Designing an antibody Fv against a histidine kinase

A tryptophan on a helix stands out in this site on a histidine kinase from Pseudomonadota, amid strands and loops rich in charged residues. All structures and outcomes here are model predictions, with no experiment behind them.

Target: MTIARPVATAVAALLMIAPAFAKNFAVPTKNPAVTITVPNDWKTQAIGYGYSARPQDESVFFSVEFADARNIDKMMATNDAWMKENKIKKVEPIKADAPLNGIPATVFQYRTTDENGPTKVDFILLPAGENRVIMLTVWGSDEEREAHGNELDAIFGSIKSIN

Starting Fv: VH: EVQLVQSGAEVKKPGESLKISCKGSGYKFTSSRIGWVRQMPGKGLEWMGIIFFYDSDIRYSPSFQGQVTISADKSITTAYLQWSSLKASDTAMYYCARIRTKGPSIKADLWGQGTLVTVSS VL: DIVMTQTPLSSPVTLGQPASISCRSSQSLLGYRAGNSLSWLQQRPGQPPRLLIYEASYRASGVPDRFSGSGAGTDFTLKISRVEAEDVGVYYCMQTRQGPYTFGGGTKVEIK

This is the structural model for those sequences.
């Protein structure tokens, strides 16, 4: 019983999609607290306090922002307004503390609905020294995130504290 | 194929009712919003209103509030635009458009072919 | 309501030459955690509108790279680098920053 091997063909096609085309960001741009790498074919955009990114099909939203740690309550109130604007149903989040690449992180996870049906929103807070906080936002259902799982894993694995 | 297909052209008299349709296919119909746009003969585009499938919210442009009814039937992936009593000034081309709702931008990325409505005595 | 002012009303151009269309909004179209909610639509004669540009500068799928959008806040521009015969039609800017959504008055592009 002989297995066709077309693995070499698939590997050749994947090698033509060069991972060397990636976008690197420092957040904030001045006196950075973290660096992050995003696939080059993702749509990226500078936003008020950082960057946002999404794949070409726009099924998942990601952002990285910095803020003064003394403004965490205002940041969380802004997150509520942002969810309302995007038709994300407000629910009580699950709060958890867990490391992200060895960086202490606090996660607020909302399992809820958006206009597309069931979805998940994560706000992830990282300490950033000098009374600063880095907040990551991830929005997408389990299925949408699974479809971009390798890319999301690479993004999260790329996060480095500069401290 | 991803498309919006509208019902065919209509010729009506003033005072008659009318309901035109916009059927979505090839995508998750409830994953977006449907807007309605009027184009009077030789004129530009006018926003009429939008239906949000998530919470069944319907929002009209002020000049169309009370003039038309927007509705949808999710089970057959169809949105509707309806008049209870047509006027000659309702003579126009009517388009439906898909308003994409996921991600940081909102855009009308898919348009129906249009439904010509002619109202004359 | 956000008022969209579009100029020029008509843009006759020689085949192969550039065209430039301006759109101004009465309020900033920049969104929170988002770009500018400004789209450009093309309507060829006898056809429905077609999305060309979204978020002020991103080309929609299948749109040739001779179309480009620029601008931010309240001032936006659509450029066609080399007008082709198939580009004849009316172009509209559209804001989706807040409801009710609104259009510019349109710009007719024609070959002279």
């Amino acid at each position: 019983m002989t297995i066709a091997r077309p693995v070499a063909t698939a590997v050749a096609a994947l090698l033509m999609i060069a991972p060397a085309f990636a976008k690197n960001f420092a957040v904030p741009t001045k006196n950075p607290a973290v660096t992050i790498t995003v696939p080059n074919d993702w749509k990226t955009q500078a936003i008020g306090y950082g960057y946002s990114a999404r794949p070409q099909d726009e099924s998942v939203f990601f952002s990285v922002e910095f803020a003064d740690a003394r403004n965490i309550d205002k940041m969380m109130a802004t997150n509520d307004a942002w969810m309302k604007e995007n038709k994300i149903k407000k629910v009580e989040p699950i709060k958890a503390d867990a490391p992200l690449n060895g960086i202490p992180a606090t996660v607020f996870q909302y399992r809820t609905t958006d206009e597309n049906g069931p979805t998940k929103v994560d706000f992830i807070l990282l300490p950033a020294g000098e009374n600063r906080v880095i907040m990551l936002t991830v929005w997408g259902s389990d299925e949408e995130r699974e479809a971009h799982g390798n890319e999301l894993d690479a993004i999260f694995g790329s996060i480095k504290s500069i401290n | 194929e991803v498309q919006l297909v509208q019902s065919g052209a209509e010729v009506k008299k003033p005072g008659e009712s009318l309901k035109i349709s916009c059927k979505g296919s090839g995508y998750k119909f409830t994953s977006s919003r449907i807007g309605w746009v009027r184009q009077m003969p030789g004129k530009g585009l006018e926003w009429m209103g939008i239906i949000f499938f998530y919470d069944s919210d319907i929002r009209y442009s002020p000049s169309f509030q009370g003039q038309v009814t927007i509705s949808a039937d999710k089970s057959i992936t169809t949105a509707y635009l309806q008049w209870s009593s047509l006027k000659a000034s309702d003579t126009a081309m009517y388009y439906c458009a898909r308003i994409r709702t996921k991600g940081p931008s909102i855009k009308a990325d898919l348009w129906g072919q249009g439904t010509l409505v002619t109202v004359s005595s | 309501d956000i008022v969209m002012t579009q100029t020029p009303l008509s843009s006759p151009v020689t085949l192969g030459q550039p065209a430039s269309i301006s759109c101004r909004s009465s309020q900033s179209l920049l969104g929170y955690r988002a770009g500018n909610s400004l789209s450009w639509l093309q309507q060829r004669p006898g056809q429905p509108p077609r999305l060309l540009i979204y978020e002020a500068s991103y080309r929609a799928s299948g749109v040739p790279d001779r179309f480009s959008g620029s601008g931010a806040g309240t001032d936006f521009t659509l450029k066609i680098s080399r007008v082709e015969a198939e580009d004849v039609g009316v172009y509209y800017c559209m804001q989706t920053r807040q409801g009710p959504y609104t259009f510019g008055g349109g710009t007719k592009v024609e070959i002279k």

HC and LC mark the antibody's heavy and light chains, numbered sequentially. Residues without either prefix are the target's. Each round is compared with the parent sequence, meaning the best design so far.

1. Let's talk about serine in place of HC Lys28. It is predicted to hurt binding. This CDR-H1 lysine hydrogen-bonds to the backbone of Asn116, which serine is probably too short to reach, although the variant cannot be placed reliably.

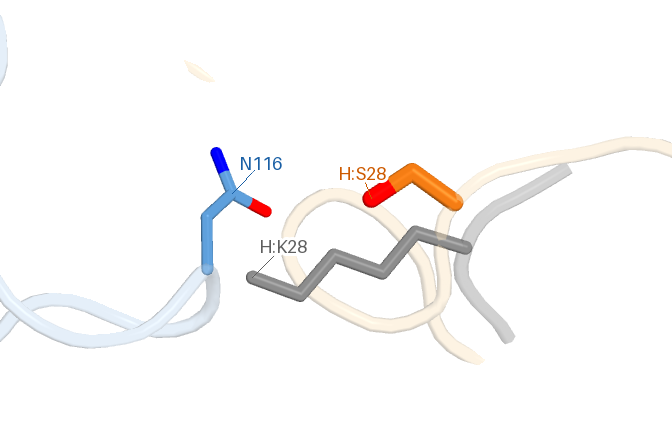
Serine (orange) in place of HC Lys28 (gray), overlaid on the parent pose, with target Asn116 (blue). Each close-up shows one of several predicted models, with close polar atoms joined by dashes; the text goes by what most predictions agree on, which may be fewer bonds.

2. Tyrosine in place of HC Arg100 is a strongly affinity-enhancing change in the model, and it joins the parent sequence. Both CDR-H3 side chains only graze Asp57 and Glu58, so their own contacts don't explain the gain. The effect may be indirect: among other shifts, the HC Thr101 backbone gains a hydrogen bond to Asn116, while HC Asp57 loses its salt bridge to Lys87.

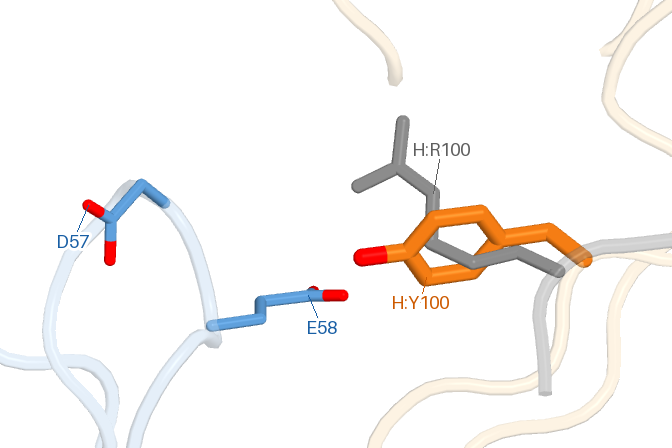
Tyrosine in place of HC Arg100, with target Asp57 and Glu58.

3. Here's what glutamate in place of HC Arg33 does: it sharply lowers predicted affinity. This CDR-H1 arginine forms a salt bridge with Glu115 on a target loop. The variant's pose is uncertain, but reversing the charge presumably turns attraction into repulsion.

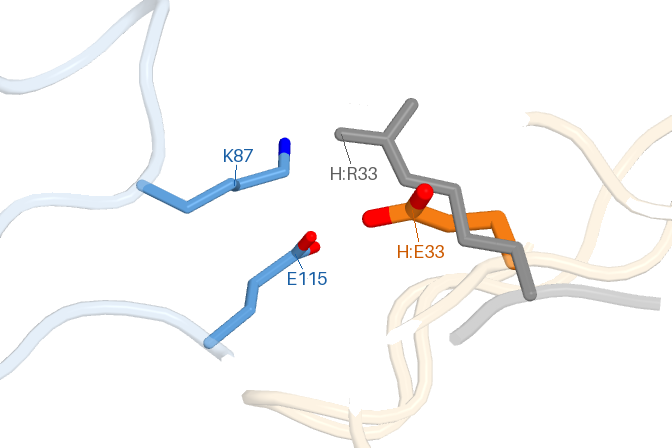
Glutamate in place of HC Arg33, with target Lys87 and Glu115.

4. The binder bearing glutamine in place of HC Thr101 is predicted to engage the target more tightly, and becomes the parent sequence. This CDR-H3 position keeps its backbone hydrogen bond to Asn116 and trades a bond to Glu115 for one to Asn86. The longer amide side chain seems well suited to reaching that helix residue.

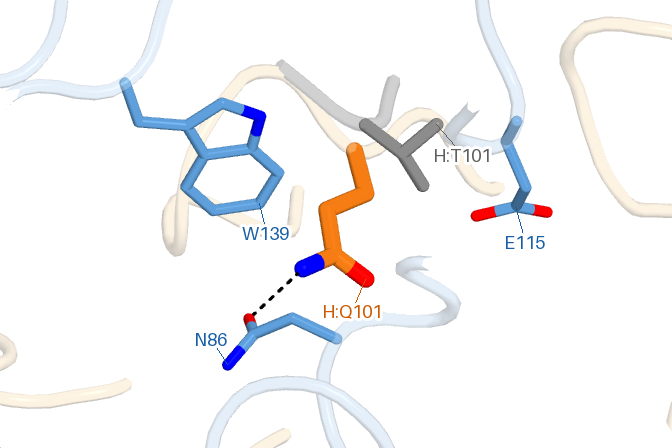
Glutamine in place of HC Thr101, with target Asn86, Glu115 and Trp139.

5. The consequence of leucine in place of HC Gln101 is greatly weakened predicted binding. Glutamine bonds to Asn86 and, through its backbone, Asn116, whereas leucine yields no trustworthy pose. Threonine and glutamine both offer side-chain hydrogen bonds and leucine cannot, which suggests that polarity matters here.

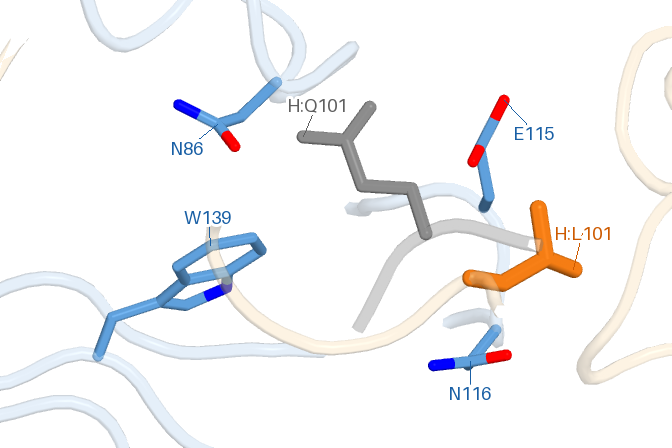
Leucine in place of HC Gln101, with target Asn86, Glu115, Asn116 and Trp139.

6. With isoleucine in place of HC Pro104, the modelled complex seems about as tightly bound, so proline stays. In CDR-H3, proline rests against Phe61 and Trp139, and isoleucine against Phe61 and Arg54. Either nonpolar side chain apparently covers the phenylalanine adequately.

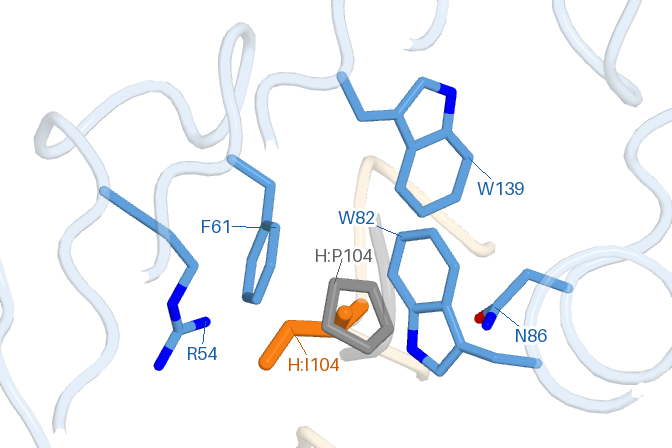
Isoleucine in place of HC Pro104, with target Arg54, Phe61, Trp82, Asn86 and Trp139.

7. Let's talk about glutamine in place of HC Asp55. It badly hurts predicted binding. The CDR-H2 aspartate pairs with Lys87, while neutral glutamine merely brushes Asp114 and Glu115. The lost salt bridge is the likely cost.

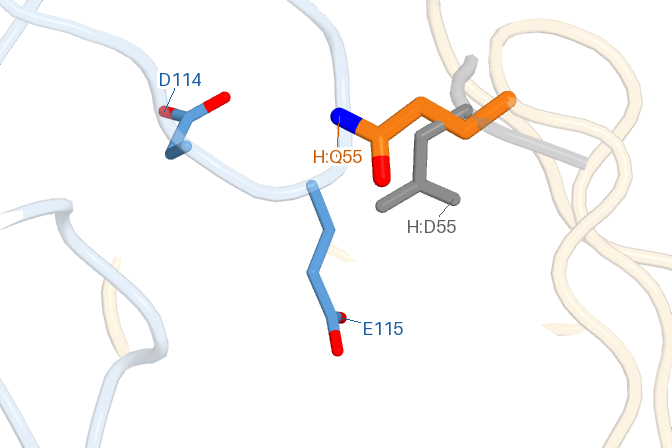
Glutamine in place of HC Asp55, with the parent overlaid on the new pose beside target Asp114 and Glu115.

8. Tryptophan in place of LC Tyr54 is computed to be a strongly affinity-reducing change. This framework tyrosine lies against Glu58 and hydrogen-bonds to both it and Lys43. Tryptophan is bulkier and lacks the hydroxyl, which may be why no dependable arrangement emerges.

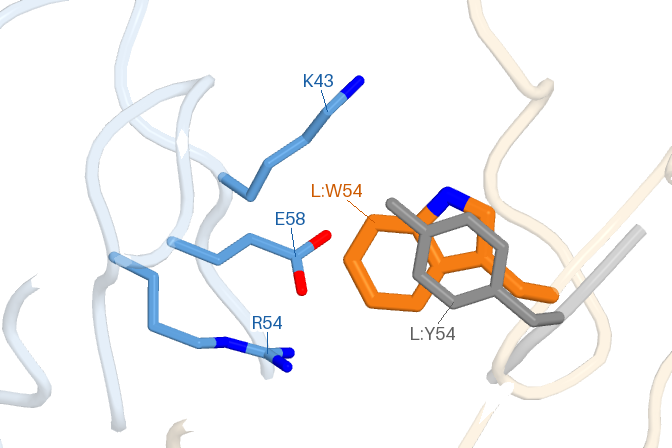
Tryptophan in place of LC Tyr54, with target Lys43, Arg54 and Glu58.

9. Here's what proline in place of LC Arg33 does: it lowers expected affinity steeply. This CDR-L1 arginine forms a salt bridge with Glu65, hydrogen-bonds to Asn79 and Thr137, and leans on Phe61 and Trp82. Proline cannot supply that chemistry and may distort the loop, though the variant's geometry is unresolved.

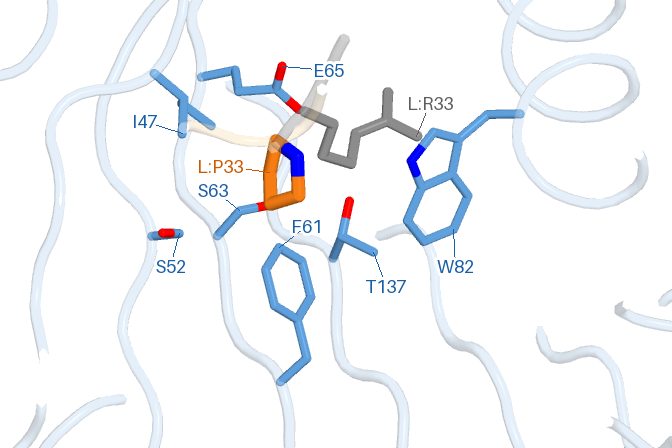
Proline in place of LC Arg33, overlaid on the parent pose, with target Ile47, Ser52, Phe61, Ser63, Glu65, Trp82 and Thr137.

10. The binder bearing methionine in place of HC Ser31 is predicted to hold the target far less tightly. The CDR-H1 serine hydrogen-bonds to the Glu115 backbone and sits against Asn116, while methionine finds no lasting contact. A small polar group seems to suit this loop.

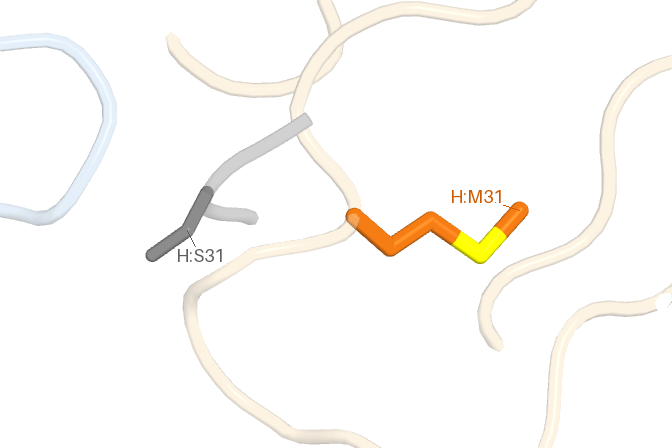
Methionine in place of HC Ser31, with the parent overlaid on the new pose and no target residue close enough to draw.

11. The consequence of tryptophan in place of HC Gly103 is much weaker computed binding. This CDR-H3 glycine scarcely meets Asn86 and Trp139. Tryptophan presses against Arg54, Phe61 and Trp139, but HC Gln101 loses its backbone bond to Asn116, so the added bulk may displace the loop.

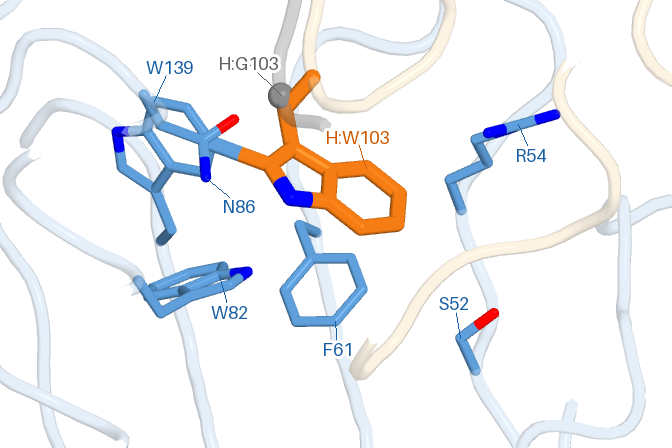
Tryptophan in place of HC Gly103, with target Ser52, Arg54, Phe61, Trp82, Asn86 and Trp139.

12. With glycine in place of HC Lys102, the modelled complex seems more loosely bound. The CDR-H3 lysine touches Ser59 and forms a salt bridge with Glu144. Glycine offers a backbone hydrogen bond to Arg54, apparently too little compensation, and the bond from HC Gln101 to Asn116 also goes.

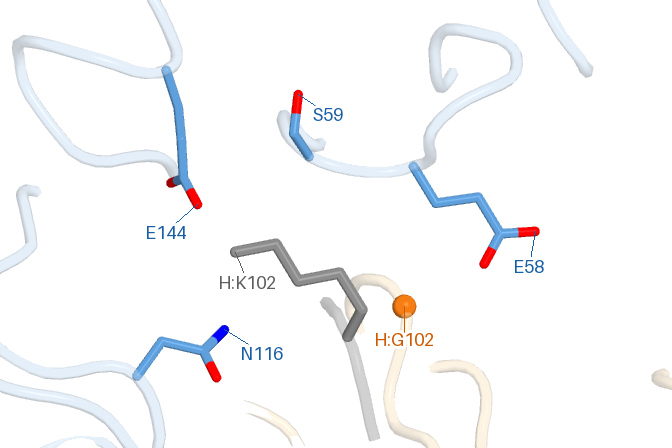
Glycine in place of HC Lys102, with target Glu58, Ser59, Asn116 and Glu144.

13. Let's talk about arginine in place of LC Ser57. It helps predicted binding, and the mutation is carried forward. The CDR-L2 serine has no consistent partner, whereas arginine hydrogen-bonds to the backbone of Thr44. Its length probably brings that strand within reach.

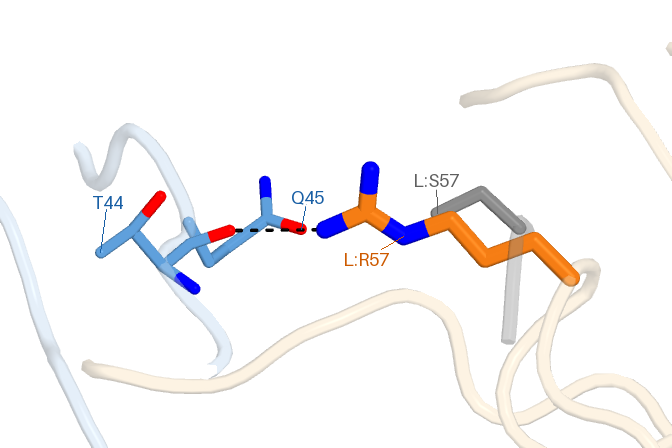
Arginine in place of LC Ser57, with target Thr44 and Gln45.

14. Tyrosine in place of LC Ser37 is a strongly affinity-reducing change in the model. The CDR-L1 serine makes no stable contact, while tyrosine lies against Glu85 and hydrogen-bonds to it. However, the pose shifts, and HC Phe52 and HC Tyr54 come away from Lys87, which plausibly outweighs the new bond.

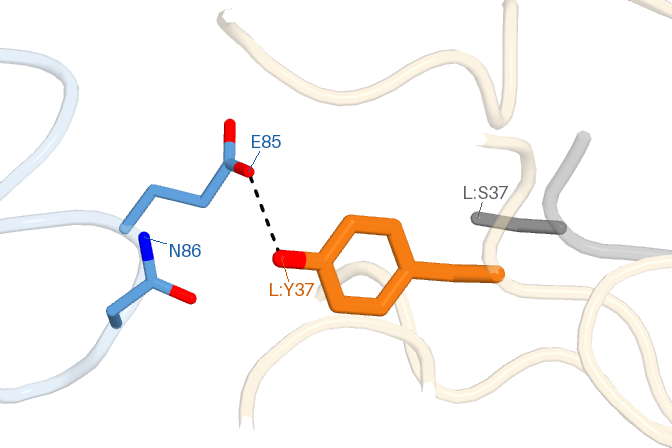
Tyrosine in place of LC Ser37, with target Glu85 and Asn86.

15. Here's what leucine in place of HC Phe53 does: it leaves predicted affinity about unchanged, so phenylalanine stays. Neither CDR-H2 side chain keeps in touch with the target. HC Tyr54 loses its contacts with Thr113 while HC Pro104 regains Trp139, and these changes may offset each other.

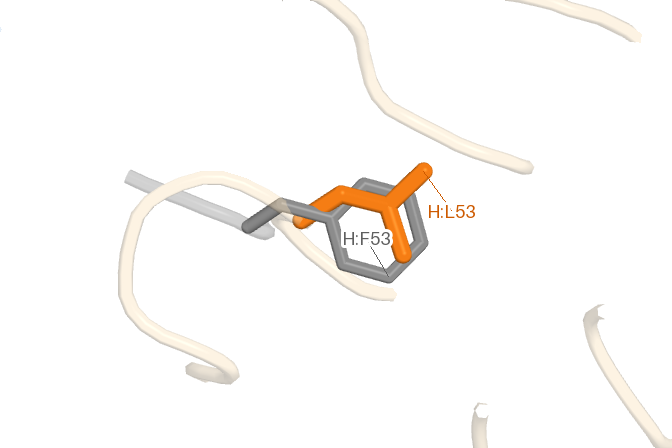
Leucine in place of HC Phe53, with no target residue close enough to draw.

The best design overall comes from round 13. It carries HC Tyr100, HC Gln101 and LC Arg57, and is predicted to bind far better than the start.

Final Fv: VH: EVQLVQSGAEVKKPGESLKISCKGSGYKFTSSRIGWVRQMPGKGLEWMGIIFFYDSDIRYSPSFQGQVTISADKSITTAYLQWSSLKASDTAMYYCARIYQKGPSIKADLWGQGTLVTVSS VL: DIVMTQTPLSSPVTLGQPASISCRSSQSLLGYRAGNSLSWLQQRPGQPPRLLIYEARYRASGVPDRFSGSGAGTDFTLKISRVEAEDVGVYYCMQTRQGPYTFGGGTKVEIK

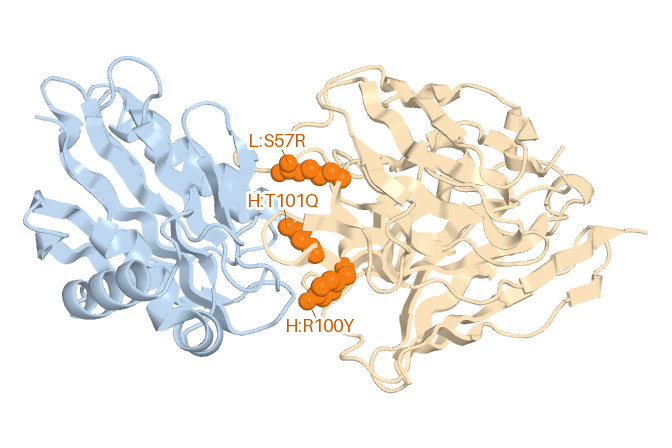
The final complex, with the target pale blue, the binder pale orange and side chains that differ from the start as orange spheres.

So what does this target want? The predictions favor matched charges: arginine at HC 33 for Glu115, aspartate at HC 55 for Lys87, lysine at HC 102 for Glu144, and arginine at LC 33 for Glu65, where it also lies against Trp82. They favor hydrogen bonding from HC Lys28, HC Ser31, HC Gln101, LC Tyr54 and LC Arg57. Tyrosine is preferred to arginine at HC 100, for unclear reasons, and either proline or isoleucine at HC 104 can cover Phe61. On the same predicted evidence, avoid breaking those charge pairs, replacing the polar contacts with greasy side chains, or putting large aromatics at HC 103 or LC 37, even though they add contacts.